# Designing a nanobody against a pectinesterase inhibitor domain

The target is a pectinesterase inhibitor domain-containing protein from Lamiales: MNAGISNATNTRKHIETLLRKSRDVKGAVHECKLSYESVIGSLNSALSEVRDDKEYLTATYDLKIASTDNIERCAKAVASGKVKDETILSGNKVVPIFGMSAYNAVDKLMH

The starting binder is a 123-residue nanobody (VHH): QVQLVESGGGLVQAGGSLRLSCAASESLSSSYAVGWFRQAPGPEREFVATIFLADDWTYYRNSVKGRFTISRDNAKNTVYLQMNNMKPEDTAVYYCAAWNIYPRGRIEESAYWGQGTQVTVSS

Numbering is sequential along each chain, not by an antibody scheme. All structures here, and all gains, losses and ties, are computational estimates rather than measurements.

The site is mostly helical. Target L57, Y61 and M110 offer nonpolar surface to the binder's framework and CDR2, while CDR3 reaches acidic target D52, D53 and E55. Each mutant is compared with the parent, the best design so far.

## 1. G105R/S110Y

In CDR3, the backbone of G105 hydrogen-bonds to target D53, while S110 has no steady contact. The pair is predicted to be affinity-neutral, and the parent stays. R105 only grazes target D53 and E55, Y110 finds no partner, and binder R104 loses its salt bridge to target D52. An arginine near acids need not pair with them.

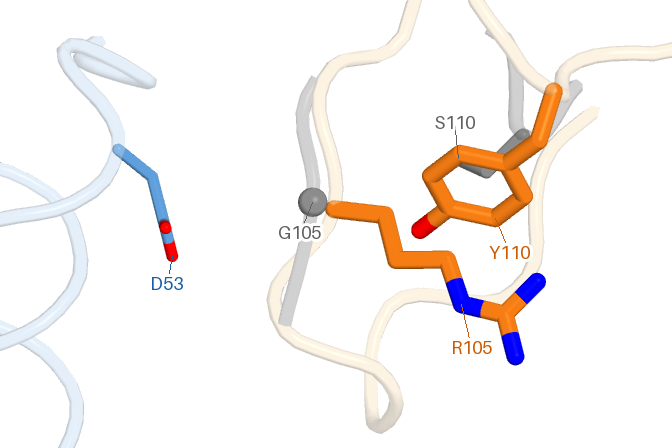
G105R/S110Y near target D53, with old side chains gray, new ones orange and target residues blue. Throughout, dashed lines are the polar contacts of just the one model drawn; the text follows the consensus of the predictions, so the two can differ.

## 2. S110K

The noncontacting S110 now changes alone. This sequence is predicted to bind more tightly and becomes the parent. K110 has no steady contact either, so direct contacts do not explain the gain. Long-range attraction to the target's acidic patch is one possibility.

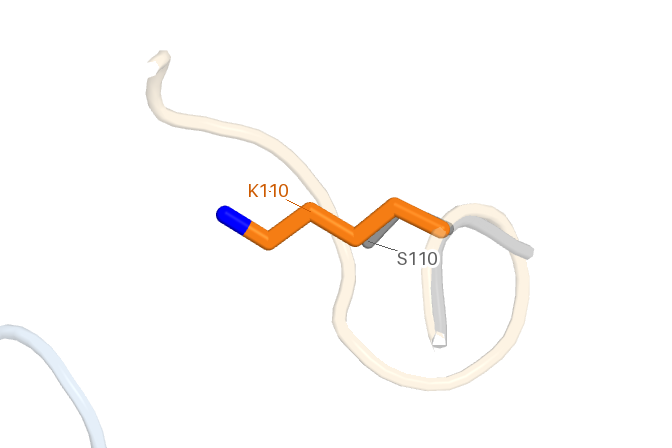
S110K, with no target residue close enough to draw.

## 3. D55Y

D55 in CDR2 packs against and hydrogen-bonds to target Y61 and forms a salt bridge with K64, but lies near the like-charged D69. The substitution leaves an about equally good binder in the model and is not kept. Y55 lies against target Y61, I65 and D69. Added packing and relief of repulsion may offset the lost polar bonds.

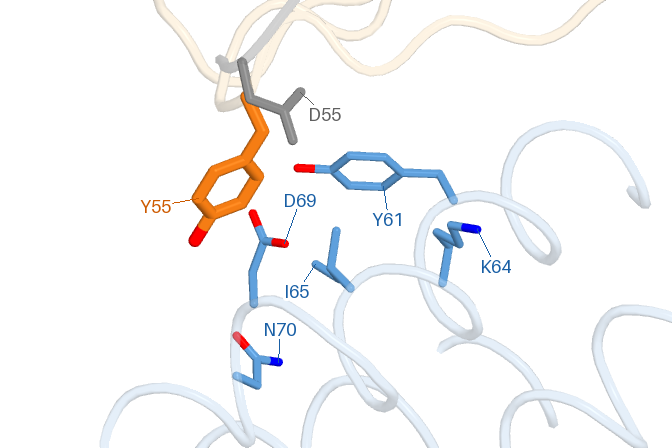
D55Y with target Y61, K64, I65, D69 and N70.

## 4. Y32M/G105A

Y32 in CDR1 has no steady contact, and G105 bonds to target D53. Once both are replaced, the predicted interaction weakens. The D53 bond disappears, and binder W99 and I101 lose hold of target T58. CDR3 may have shifted, but either substitution could be responsible.

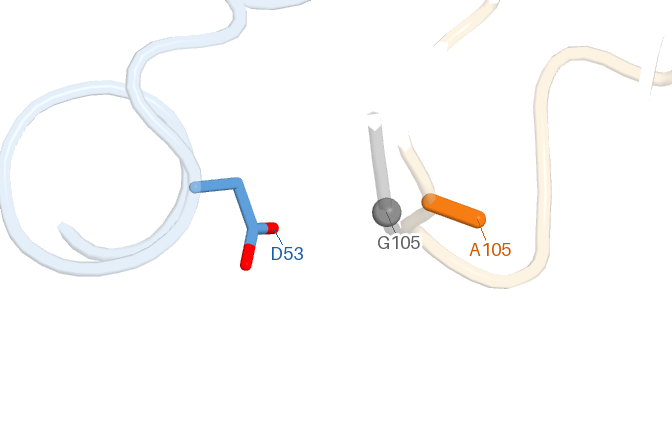
G105A beside target D53.

## 5. F52I/R104N

F52 in CDR2 rests on target Y61, and R104 in CDR3 forms salt bridges with target D52 and D53. The computed verdict is strongly detrimental. The nanobody adopts a different pose, with I52 on target K93 and N104 brushing A75. Removing an aromatic contact and a charged anchor together probably leaves too little to fix the original orientation.

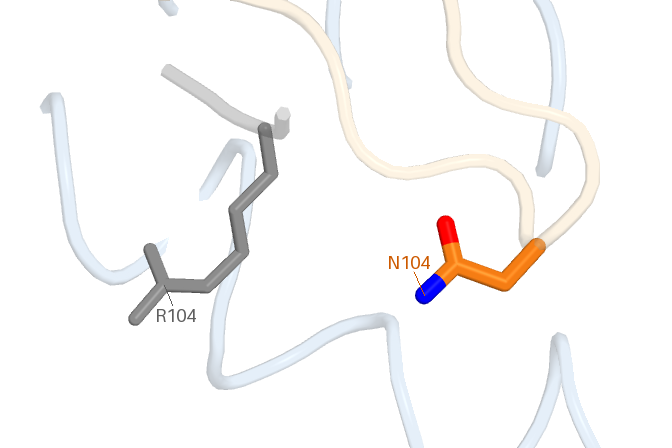
R104N, with the old binder laid onto the new pose and no target residue close enough to draw.

## 6. S31N/A54G/G105A

S31 in CDR1 has no steady contact, A54 in CDR2 grazes target Y61, and G105 bonds to target D53. The combination is predicted to reduce affinity. N31 and G54 make no steady contact, and the D53 bond and the W99 and I101 contacts with target T58 are lost. This resembles mutant 4, though G105A is still not isolated.

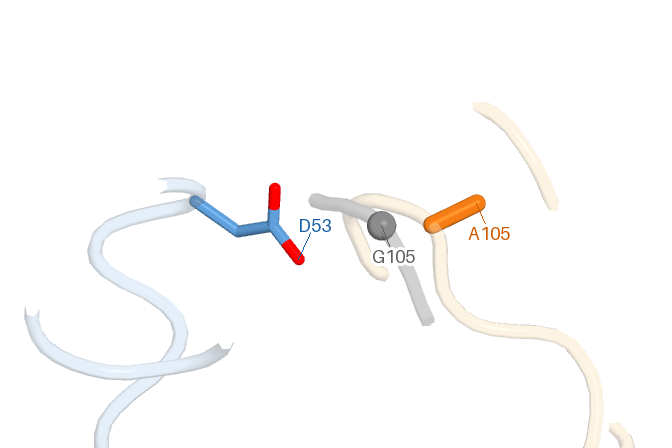
G105A next to target D53.

## 7. Y59M/G105A

Y59 in CDR2 touches target L57, D107, M110 and H111 and hydrogen-bonds to D107, while G105 bonds to target D53. This sequence is expected to bind far more loosely. M59 contacts target L57, T60 and M110 but has no hydroxyl for D107, a plausible cost. The D53 bond and the same T58 contacts also go.

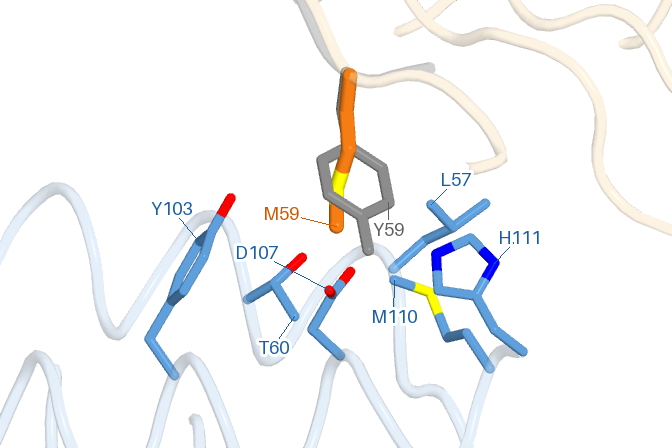
Y59M with target L57, T60, Y103, D107, M110 and H111.

## 8. G105A/I107L

Alongside G105 and its bond to target D53, CDR3 residue I107 contacts target E55 and L57, with a backbone hydrogen bond to E55. The pair yields a stronger predicted binder, which becomes the parent. Both backbone bonds are lost and L107 packs only on E55, but binder K110 now forms a salt bridge with E55, and binder F52 reaches target T58. A small loop rearrangement may bring the lysine into play. Evidently G105A is tolerable in some contexts.

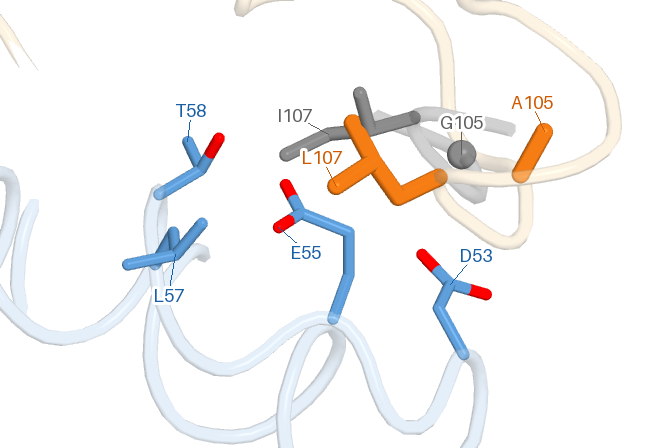
G105A/I107L with target D53, E55, L57 and T58.

## 9. S31N/Y32M/A54G

Of these CDR1 and CDR2 residues, only A54 touches the target, lightly, at Y61. With all three replaced, the modelled interaction weakens sharply. None of the new residues makes steady contact, while binder F37 leaves target L57, and F52 and I101 leave target T58. The originals may support loop shape, which could also account for mutants 4 and 6.

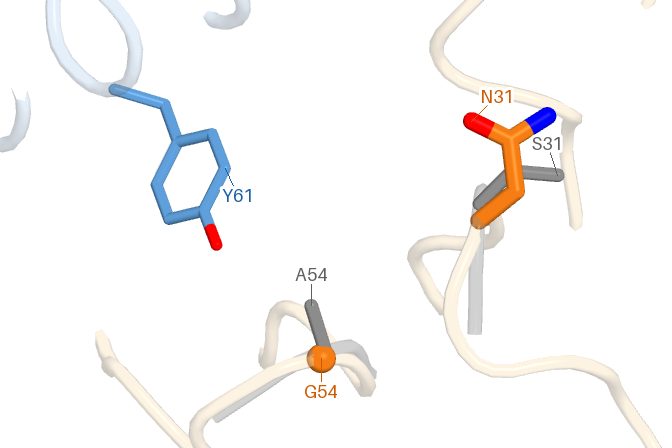
A54G and S31N with target Y61.

## 10. Y102H/P103E/E109D

None of these CDR3 residues contacts the target steadily. The predicted verdict is beneficial, and this mutant becomes the parent. The replacements make no steady contact either, and binder Y59 and L107 lose packing on target M110 and E55, respectively. The contacts do not explain the gain, and no single substitution can be credited.

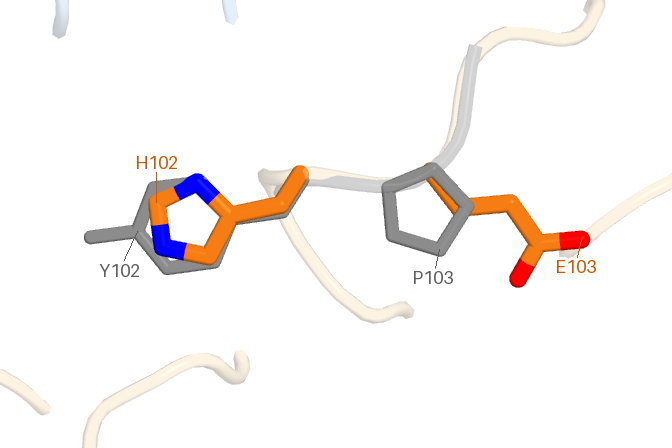
Y102H and P103E, with no target residue near enough to draw.

## 11. T50R/I101F

T50 in CDR2 skims target L57, and I101 in CDR3 packs against target T58 and Y61. The pair is predicted to reduce affinity greatly. R50 hydrogen-bonds to target T60 and the L57 backbone, but F101 loses target Y61, and binder D55 loses its salt bridge to target K64. The larger side chains may disrupt a close fit.

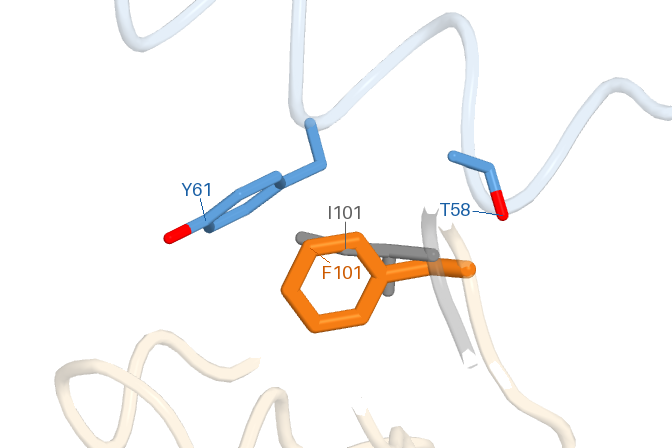
I101F with target T58 and Y61.

## 12. R104L/R106K/L107I

R104 bridges target D52 and D53 and bonds to the S48 backbone. R106 grazes target D53 and K54, and L107 grazes E55 and L57. This sequence is predicted to bind much more loosely. No reliable pose emerges, so new contacts cannot be described. Leucine's inability to replace the R104 salt bridges is the likeliest cause.

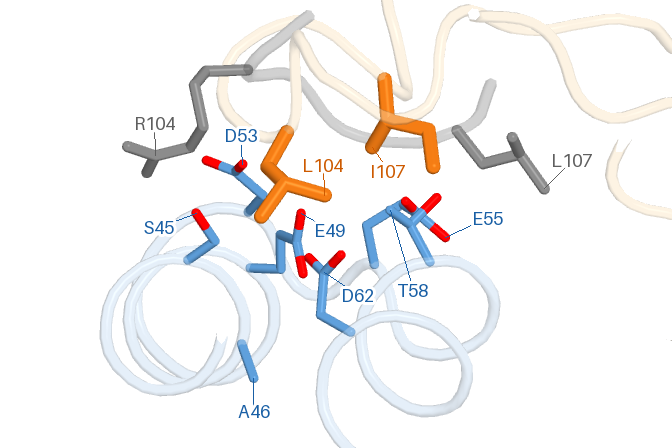
R104L and L107I laid onto the earlier design's pose, with target S45, A46, E49, D53, E55, T58 and D62.

## 13. D55F/R106Q

D55 makes polar bonds to target Y61 and K64, while R106 lies loosely by target D53 and K54. These substitutions leave a weaker predicted binder. F55 packs on target Y61, I65 and D69, as Y55 did in the neutral mutant 3, and Q106 hardly touches the target. The missing hydroxyl or the lost positive charge near the acidic patch could explain the difference.

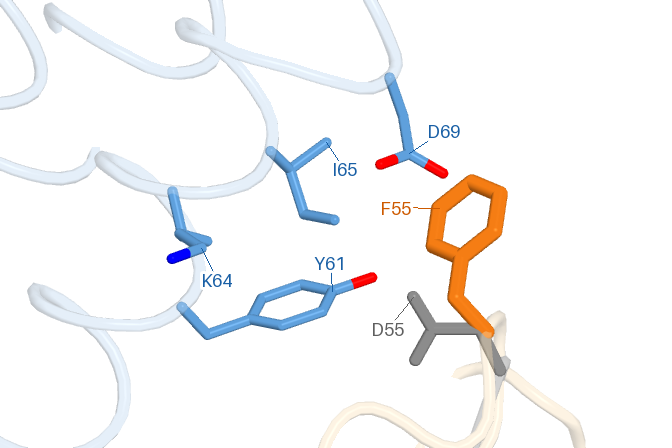
D55F with target Y61, K64, I65 and D69.

## 14. R104E/R106L

R104 pairs with target D52 and D53, and R106 sits at the edge of that patch. Once both arginines are replaced, the computed interaction weakens greatly. The pose changes, placing E104 on target T68, near D69, and L106 on target M100. Glutamate would probably be repelled from the original acidic site.

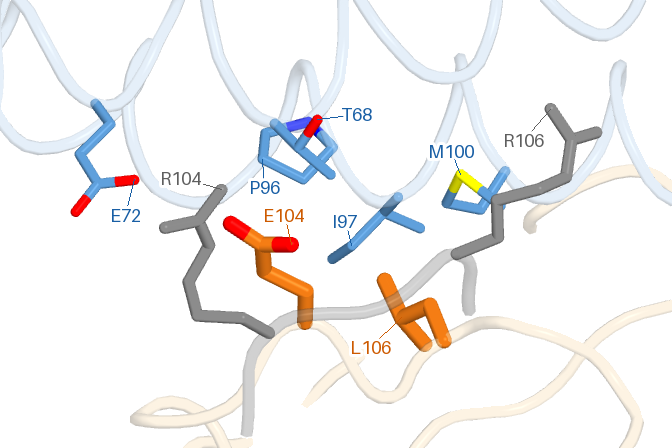
R104E/R106L, with the old binder laid onto the new pose, near target T68, E72, P96, I97 and M100.

## 15. Y59M/A105Y

Y59 packs on target L57 and D107 and hydrogen-bonds to D107. In this parent, the A105 backbone bonds to target D53. The modelled verdict is heavily detrimental. M59 contacts target L57 and M110, Y105 only brushes D53 and E55, and both hydrogen bonds vanish. As in mutant 7, nonpolar contact seems a poor exchange for the D107 bond, though position 105 changes in both.

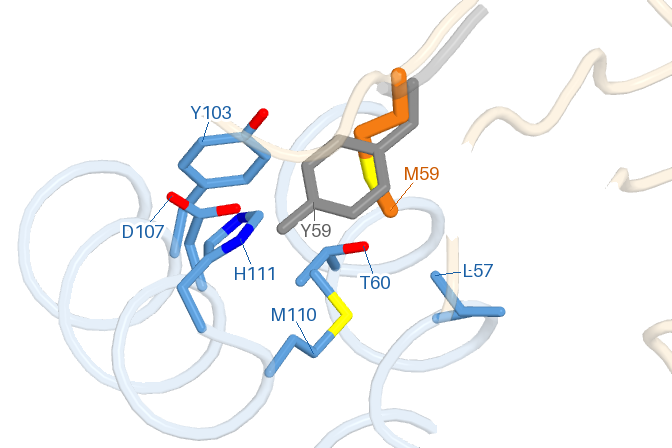
Y59M among target L57, T60, Y103, D107, M110 and H111.

## 16. T50W/Y59R

T50 lightly touches target L57, and Y59 contacts L57 and bonds to target D107. The pair is predicted to be strongly affinity-reducing. Yet W50 packs on target L57 and Y61, and R59 gains a salt bridge with D107 and a hydrogen bond to target Y103. Binder N62 does lose its backbone bond to target H111. The contacts hardly explain so large a drop; crowding at position 50 would fit mutant 11 too.

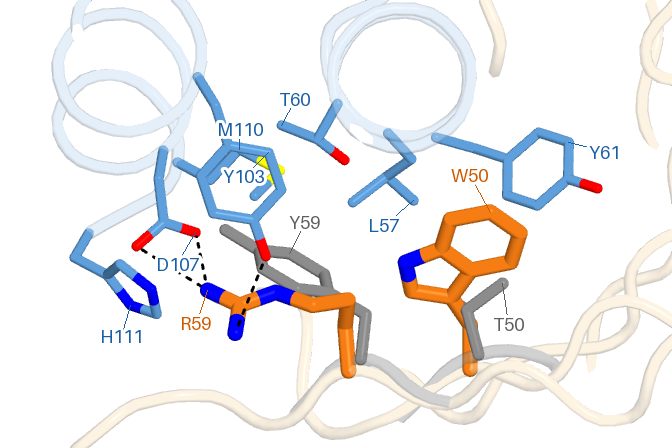
T50W/Y59R with target L57, T60, Y61, Y103, D107, M110 and H111.

## 17. W99N/R104K/A105N

In CDR3, W99 packs on target L57 and hydrogen-bonds to T58, R104 bridges target D52 and D53, and A105 bonds to D53. This sequence is expected to bind far more loosely. N99 has no steady contact, N105 grazes target E55, and K104 forms neither salt bridge. Arginine's broad guanidinium group may matter beyond its charge, although losing the tryptophan could be just as costly.

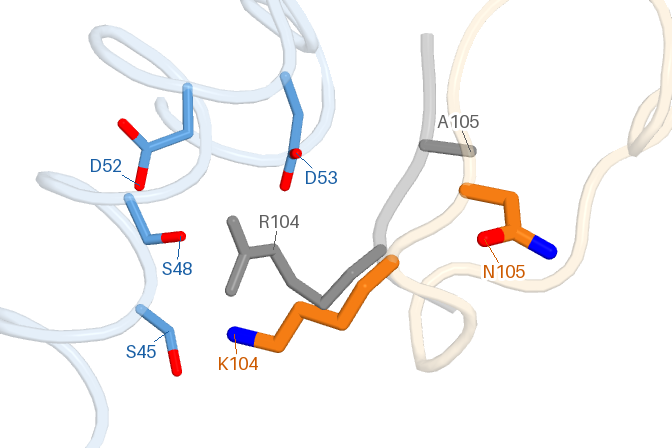
R104K and A105N with target S45, S48, D52 and D53.

## The resulting design

The best design is mutant 10: QVQLVESGGGLVQAGGSLRLSCAASESLSSSYAVGWFRQAPGPEREFVATIFLADDWTYYRNSVKGRFTISRDNAKNTVYLQMNNMKPEDTAVYYCAAWNIHERARLEDKAYWGQGTQVTVSS

It carries Y102H/P103E/G105A/I107L/E109D/S110K, all in CDR3. It is predicted to bind far better than the starting nanobody, with a confidently modelled interface.

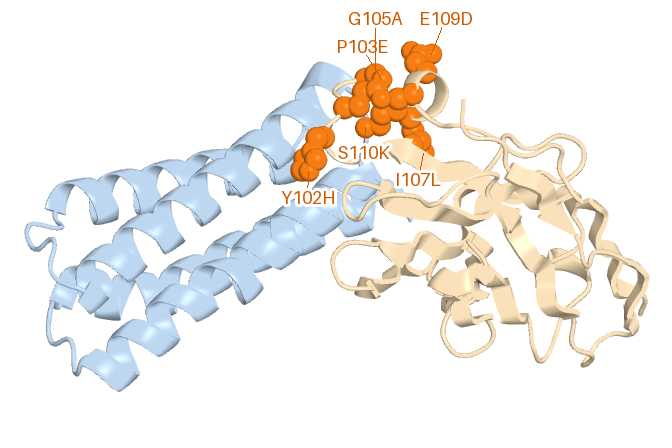
The final complex, with the target pale blue, the binder pale orange and side chains that differ from the start as orange spheres.

## What this target wants

The predictions favor aromatic and nonpolar cover over target L57, T58, Y61 and M110, supplied by binder F37, F47, F52, W57, W99 and I101. Around it, they favor tyrosine at binder 59 for target D107, arginine at 104 for target D52 and D53, and lysine at 110 within reach of target E55. Binder N62 holds target H111, and position 55 accepts aspartate or tyrosine. At 105, the designs carried forward keep glycine or alanine.

The predictions disfavor replacing R104 or Y59, enlarging T50, and changing S31, Y32 and A54 together despite their scant contact. These cautions come from combined substitutions, so each position's share remains an inference.